Client: The target is the sulfurtransferase TusA: MTEHDAPIDQPFDATLDAIGLLCPLPVLKARKRLKALTAGAVLQVLADDPAAIIDLPHFCNEAGHVFLGQNQAEGHQIYLIRKGN

The starting nanobody, numbered sequentially along its chain, is: EVQLVESGGGLVQPGGSLTLSCAASGSTDSFDIMAWYRQAPGKKRELVAGITGDKRAGYMDSVKGRFTISRDNAKNSVYLQMNSLRAEDTAVYYCAAWQRRGGKSEIYWGQGTLVTVSS

The predicted pose of the binder on its target:
């Protein structure tokens, strides 16, 4: 089985580039960006700290956002988060 | 050489349970993060659950309350207890593990184990 990077083809309204940042920074920046978005908007987050695969879903649950999913890309992770109310 | 080997897949009825196991070999060091991904036919490979070395766990919403991830650090192993299985859980399940090397994370994948949920 060959590893595949998933294509980034799902719609999103904004992108946060958090590559190179260690936790908690990707979560803190995602929180700030989501505050500026309207409910229902989708934020794409790019990160490469593997702790984000746990911390971002946890943040979404705490903050009332919807964790839409995570795909592994070449050298980083791609997350989609829908802003809740 | 790091190798991840999944086991525990199979055919199960809706509402049933399975436990997936993944053992890492070829490394004496523990992994920072271990995780389960799955890929259903025609879909992208997606994160199911992840767990840190200090056993903090994260789950995709559709499996929360039904799946439990756990790990045994001494054995470099990760497990996925899957309860209340549904047809939509049918997929090849992959084990993944991360090790940090000089500020970069190396990711290792297993070969996959098939879970089929069918009447």
């Amino acid at each position: 089985m060959t590893e595949h990077d998933a294509p980034i083809d799902q719609p999103f309204d904004a992108t946060l580039d958090a590559i190179g940042l260690l936790c908690p920074l990707p979560v803190l920046k995602a929180r700030k960006r989501l505050k500026a978005l309207t409910a229902g908007a989708v934020l794409q987050v790019l990160a490469d700290d593997p702790a984000a695969i746990i911390d971002l879903p946890h943040f979404c649950n705490e903050a009332g956002h919807v964790f839409l999913g995570q795909n592994q890309a070449e050298g980083h992770q791609i997350y989609l988060i829908r802003k809740g109310n | 050489e790091v190798q991840l080997v999944e086991s525990g897949g199979g055919l199960v009825q809706p509402g049933g349970s399975l436990t997936l196991s993944c053992a890492a070999s070829g490394s004496t060091d523990s992994f920072d993060i271990m995780a389960w991904y799955r890929q259903a036919p025609g879909k992208k490979r997606e994160l199911v659950a992840g767990i840190t070395g200090d056993k903090r766990a994260g789950y995709m919403d559709s499996v929360k309350g039904r799946f439990t991830i756990s790990r045994d650090n001494a054995k470099n192993s990760v497990y996925l207890q899957m309860n209340s299985l549904r047809a939509e859980d049918t997929a090849v399940y992959y084990c993944a593990a991360w090790q940090r090397r000089g500020g970069k994370s190396e990711i290792y994948w297993g070969q996959g184990t098939l879970v089929t949920v069918s009447s």

Consultant: All structures and outcomes here are computed predictions, with nothing measured in a lab.

Client: What does A57T do? The binder's A57, in CDR2, only grazes the target's I54.

Consultant: Predicted affinity stays about level, and the starting design remains the template, the best design so far. Threonine brushes the target's I54 and H58, probably too lightly to matter.

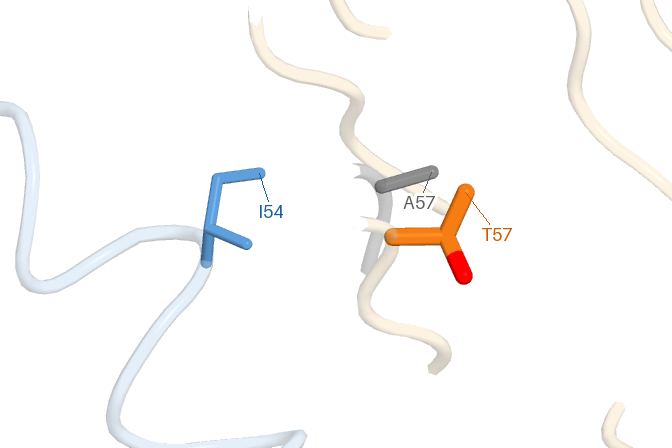
A57T beside the target's I54, with the old side chain gray, the new one orange and target residues blue. Here and below, any dashes link polar atoms that lie close in one sampled model; the text follows the consensus of the predictions, so the two can differ.

Client: And I51Y? This CDR2 isoleucine also has only slight contact with the target's I54.

Consultant: The modelled interaction gets much weaker, and no reliable pose emerges. Position 51 usually points into a nanobody's core, so tyrosine may disturb the support for CDR2.

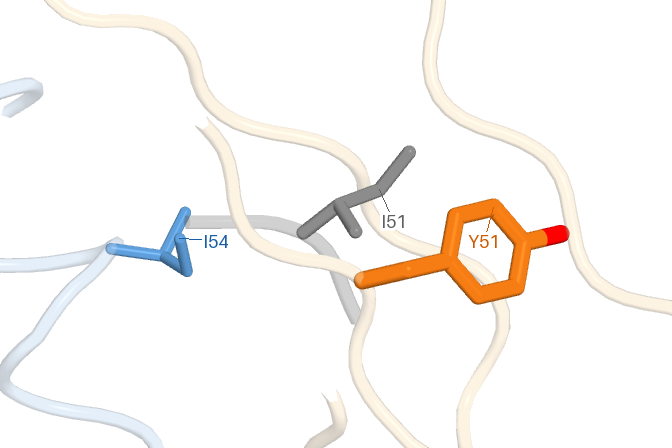
I51Y with the target's I54.

Client: What about A35Y, in CDR1, where alanine makes no consistent target contact?

Consultant: Predicted affinity falls sharply. The binder cannot be placed with confidence, perhaps because a large ring does not fit where a methyl group sits.

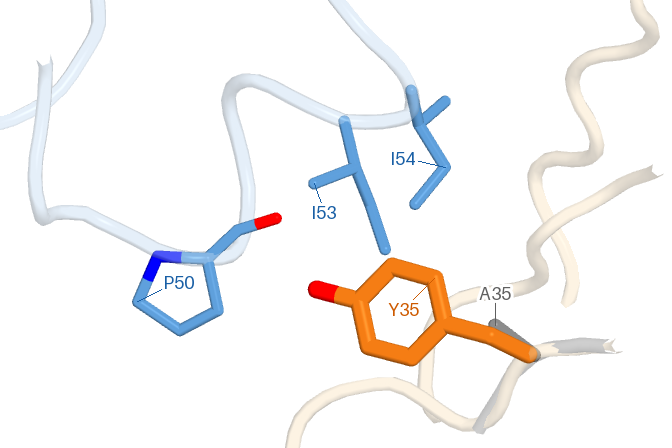
A35Y laid onto the template's pose, near the target's P50, I53 and I54.

Client: Next is I33V+G58M+W98F. On the target, I33 rests against P50, G58 skims I54, and W98, in CDR3, covers P50 and I53.

Consultant: Predicted affinity rises greatly, and this variant becomes the template. In a shifted pose, V33 meets the target's P50 and I54, M58 lies against I54 and P57, and F98 keeps P50 and I53. The binder's D32 reaches P50 too, while its R100 gains contact with the target's L22 and a salt bridge to D48. Some framework contacts go, including hydrogen bonds to the target's N61 and N71. A closer hydrophobic fit is plausible, but no single replacement can take the credit.

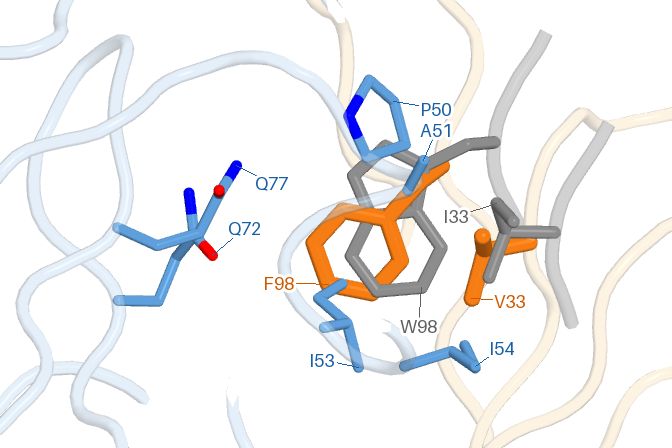
I33V and W98F among the target's P50, I53, I54 and Q72.

Client: How does I107D fare? This CDR3 isoleucine leans on the target's Q72.

Consultant: It is predicted to improve binding and is carried forward. Aspartate keeps the contact and adds a hydrogen bond to Q72, whose amide probably prefers a polar partner.

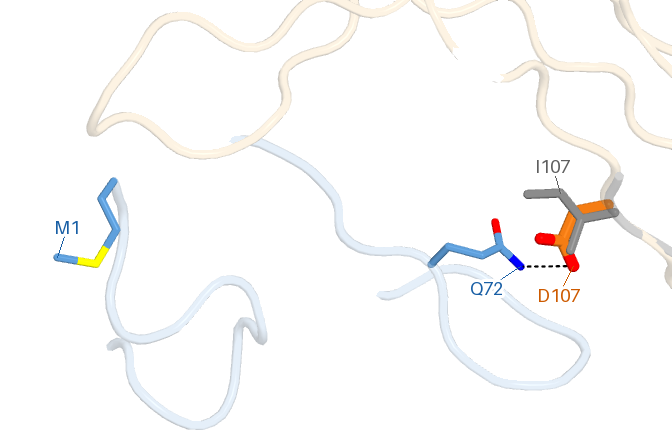
I107D with the target's M1 and Q72.

Client: What of T52M+R56Y+F98N? T52 grazes the target's I54, R56 forms a salt bridge with its D55, and F98 sits on its P50 and I53.

Consultant: The modelled interaction becomes far weaker, with no dependable pose. Removing both a charge pair and a hydrophobic ring could explain it, though the effects cannot be separated from that of T52M.

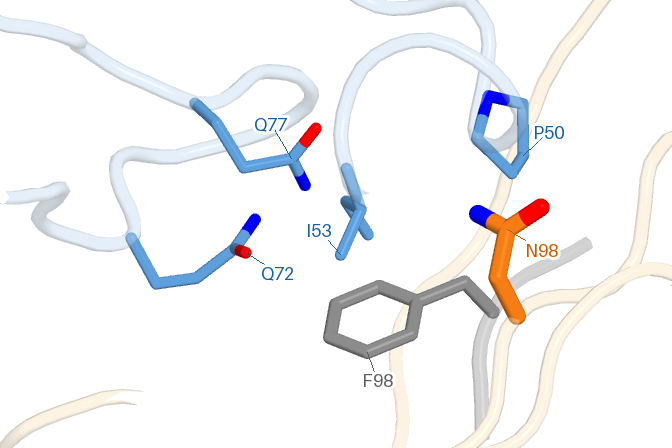
F98N laid onto the template's pose, near the target's P50, I53, Q72 and Q77.

Client: And V33L+F98Y+D107E? V33 touches the target's P50 and I54, F98 its P50 and I53, and D107 hydrogen-bonds to its Q72.

Consultant: Together they are predicted to impair binding severely. L33 and Y98 still reach the hydrophobic patch, but the pose shifts and E107 lacks the hydrogen bond. Framework packing against the target's I53, F67 and Q70 is lost, while contacts with its P57 and G75 appear. Each replacement adds bulk, so the combination may overfill a snug interface.

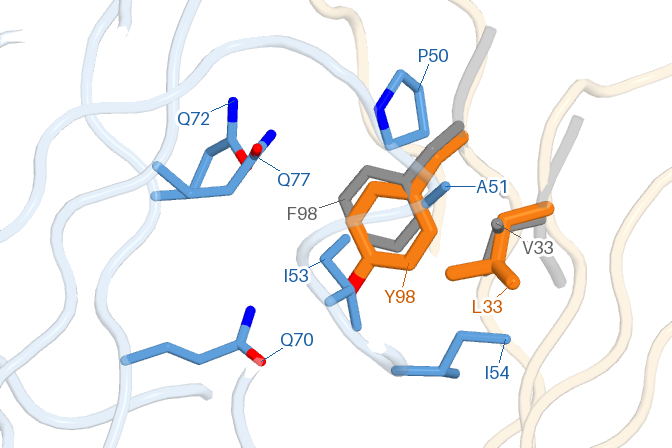
F98Y and V33L near the target's P50, I53, I54 and Q70.

Client: What happens with S105L? This CDR3 serine contacts the target's D48 and hydrogen-bonds to its backbone.

Consultant: Predicted affinity hardly moves, so the template keeps serine. Leucine touches the target's D48, P50, H76 and Q77, and its backbone bonds to Q72 and G75. However, the serine's bond goes, as does other binder packing on the target's P50, I53 and F67. Gains and losses seem to cancel.

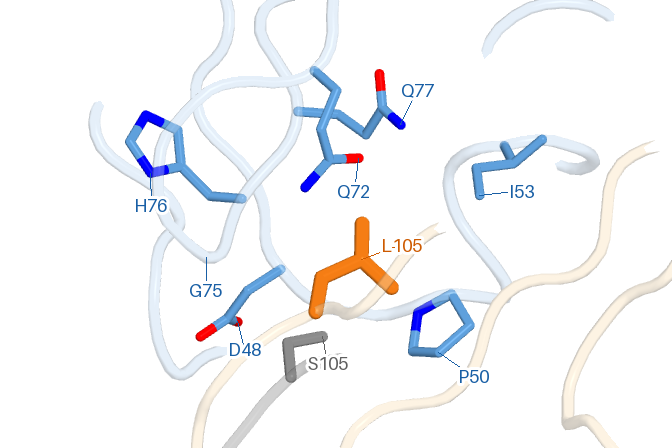
S105L among the target's D48, P50, G75, H76 and Q77.

Client: What about V33Q, replacing the valine against the target's P50 and I54?

Consultant: There is a steep fall in predicted affinity, and the pose is uncertain. A longer, polar side chain probably suits this nonpolar spot poorly.

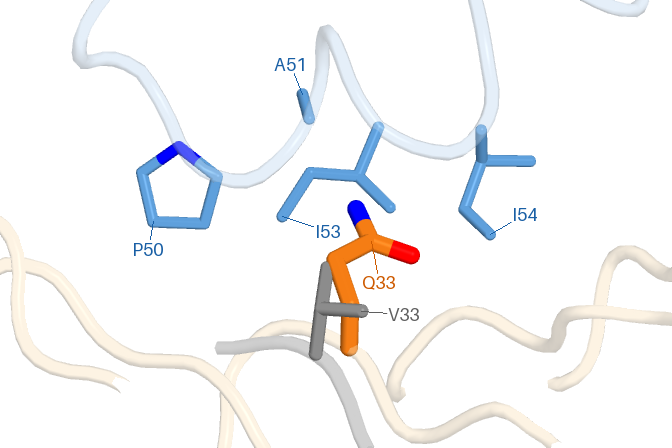
V33Q with the target's P50, A51, I53 and I54.

Client: And Y59L? This CDR2 tyrosine just brushes the target's N61.

Consultant: The modelled interaction gets stronger, and Y59L joins the template. Leucine has no lasting target contact, although the binder's neighbouring M60 now meets the target's P57. The effect may be indirect, since the leucine's own contacts do not explain it.

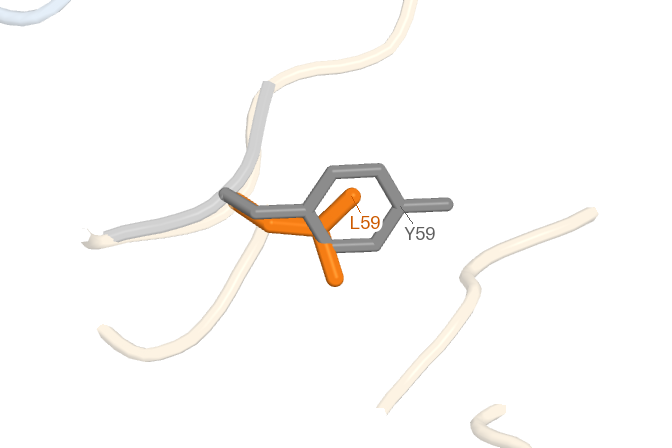
Y59L, with no target residue close enough to draw.

Client: What does Q99F do, in CDR3, where glutamine skims the target's P50?

Consultant: Predicted binding is essentially unchanged, and so is the template. Phenylalanine also only skims P50, so its extra hydrophobic surface apparently goes unused.

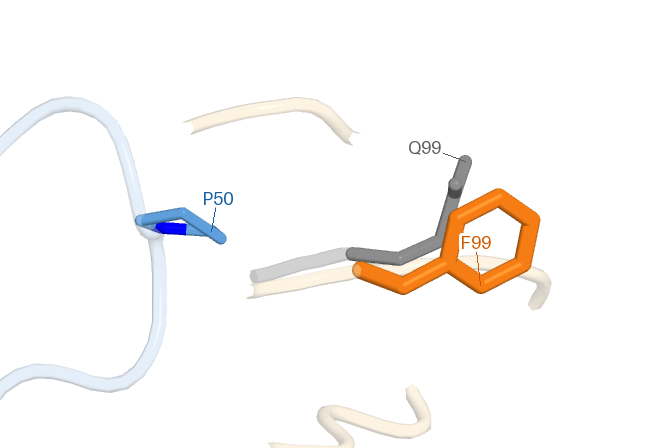
Q99F beside the target's P50.

Client: How about R100G? The arginine lies against the target's L22, D48 and P50, with a salt bridge to D48.

Consultant: Predicted affinity falls a long way. Glycine retains only faint contact with D48 and P50, and framework contacts with the target's I53, N61 and F67 disappear. Both the reach and the charge of arginine likely matter.

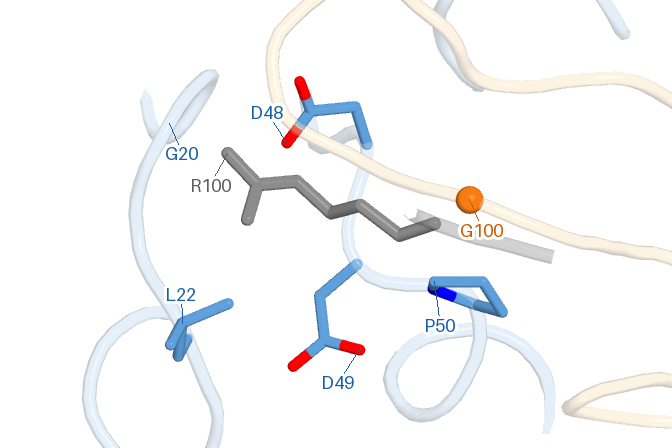
R100G near the target's L22, D48, D49 and P50.

Client: And T52Y, at the threonine lightly touching the target's I54?

Consultant: This is predicted to impair binding greatly. Tyrosine contacts the target's A51 and I54 and hydrogen-bonds to D55, but the binder's R56 loses its salt bridge to D55. Framework contacts with the target's N61 and F67 also go. The ring may displace better interactions than it supplies.

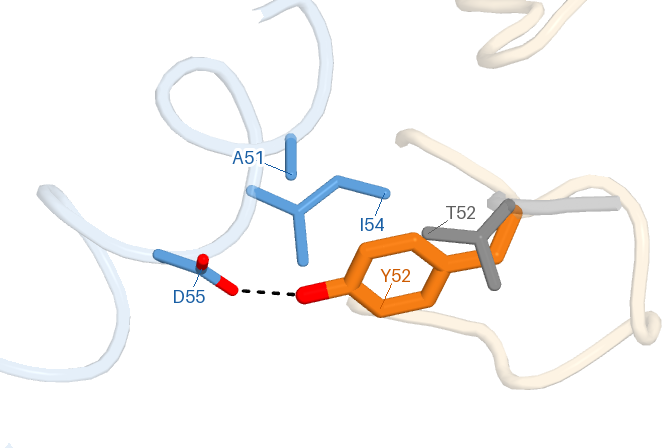
T52Y with the target's A51, I54 and D55.

Client: What about F98V, replacing the ring over the target's P50 and I53?

Consultant: The modelled interaction gets weaker. Valine still touches both, but the binder's S105 and D107 lose their hydrogen bonds to the target's D48 and Q72. Phenylalanine's size may help hold CDR3 in position.

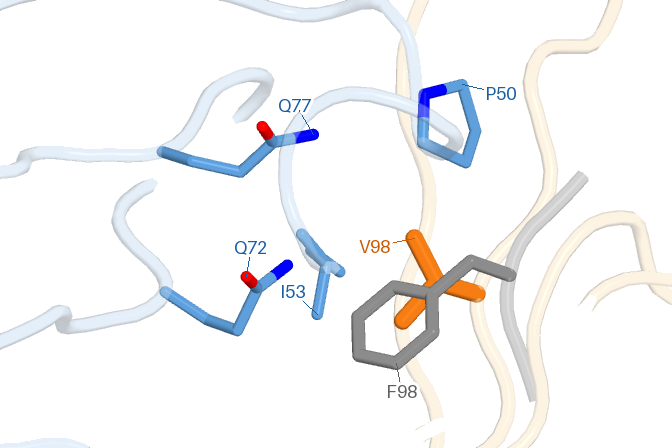
F98V near the target's P50, I53, Q72 and Q77.

Client: And S105F? In the current template, serine bonds to the backbone of the target's D48 and touches its G75.

Consultant: Predicted affinity falls. The ring spreads across the target's D48, P50, I53, Q72 and G75 to Q77, but the hydrogen bond is gone and the binder's F98 loses P50. As with leucine, added bulk seems to compete with existing contacts, here at a net cost.

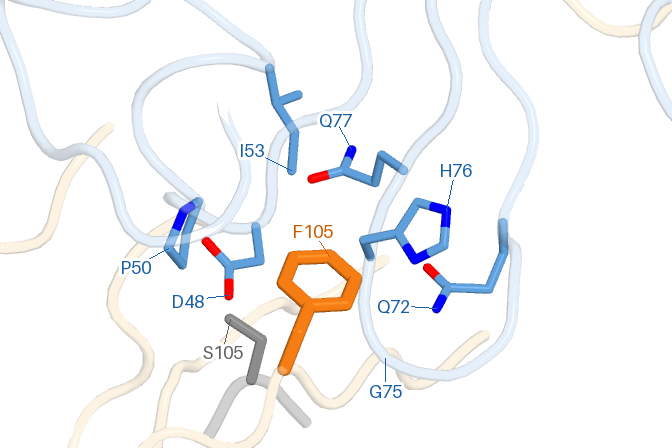
S105F among the target's D48, P50, I53, Q72 and Q77.

Client: What does A57T+R100H+G103R do? A57 now makes a backbone hydrogen bond to the target's H58, R100 pairs with its D48, and G103 grazes that aspartate.

Consultant: The variant is predicted to impair binding. T57 keeps the backbone bond, and R103 scarcely reaches D48. H100 touches the target's D48, D49 and P50, without the salt bridge or L22 contact. Hydrogen bonds to the target's N61 and Q72 also vanish, along with the binder's M60 contact to P57. Losing R100 is a plausible cause, given R100G, but this variant does not isolate it.

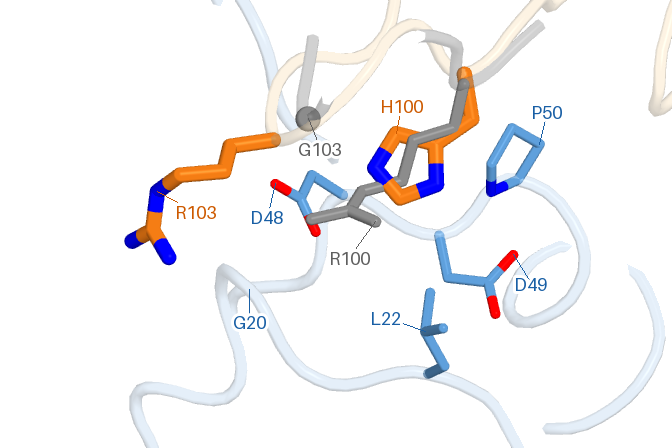
R100H and G103R near the target's L22, D48, D49 and P50.

Client: How does G50E fare? This CDR2 glycine has marginal contact with the target's I54.

Consultant: A much weaker modelled interaction results. The binder adopts a different pose, with glutamate against I54 and close to the target's D55. Charge repulsion probably adds to the strain of fitting a side chain there.

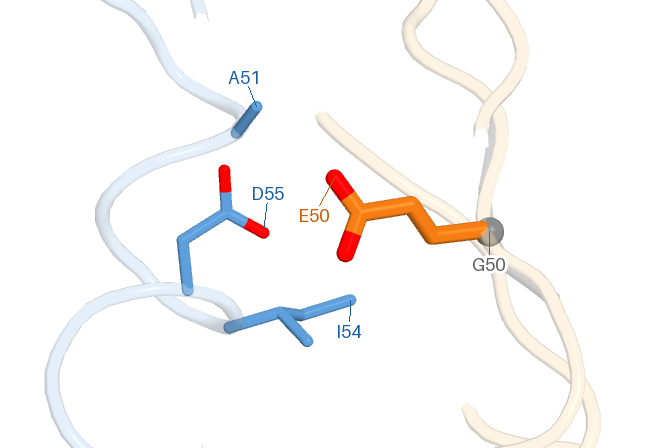
G50E, with the old binder laid onto the new pose, near the target's A51, I54 and D55.

Client: And G50V, at that same glycine beside the target's I54?

Consultant: Predicted affinity falls, though less than with glutamate. Valine meets the target's I53 and I54, and the binder's R56 also gains I54. However, its V33 loses I54, its D61 no longer bonds to the target's N61, and its R100 loses packing against D48. Even an uncharged side chain appears to crowd this spot.

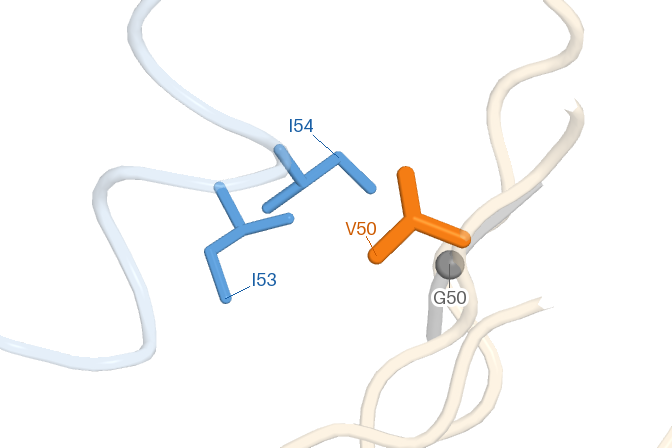
G50V with the target's I53 and I54.

Client: Which design comes out best overall?

Consultant: The one carrying I33V+G58M+Y59L+W98F+I107D, with a confidently modelled interface and predicted binding far stronger than at the start: EVQLVESGGGLVQPGGSLTLSCAASGSTDSFDVMAWYRQAPGKKRELVAGITGDKRAMLMDSVKGRFTISRDNAKNSVYLQMNSLRAEDTAVYYCAAFQRRGGKSEDYWGQGTLVTVSS

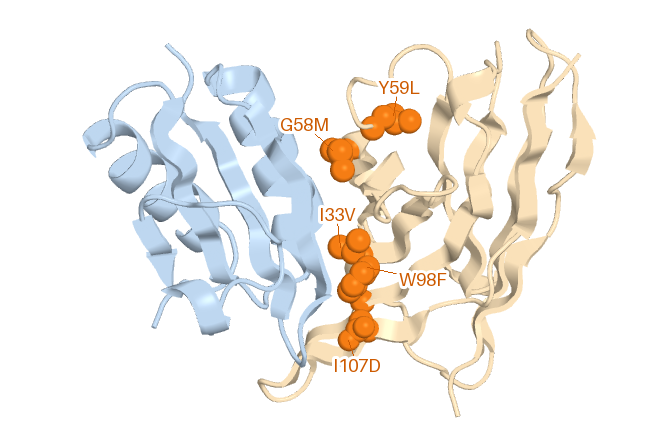
The final complex, with the target pale blue, the binder pale orange and side chains that differ from the start as orange spheres.

Client: So what does this target want from a binder?

Consultant: The predictions favor closely fitted hydrophobic side chains over the target's P50, I53, I54 and P57. The binder supplies valine at 33, methionine at 58 and phenylalanine at 98, although M58 is never tested alone.

Around that patch, they favor matched polar partners: arginines at 100 and 56 for the target's D48 and D55, aspartate at 107 for its Q72, and serine at 105 for its D48 backbone, with leucine tolerated there. The binder's framework takes part too, through Y37, L47, M60, D61 and W109, and leucine is preferred to tyrosine at 59.

They argue against tyrosine at binder positions 35, 51 and 52, glutamine at 33, shrinking 98 or 100, and adding a side chain at 50, especially an acidic one. Extra contacts tend to bring no predicted gain when they displace the salt bridges, hydrogen bonds and packing already in place.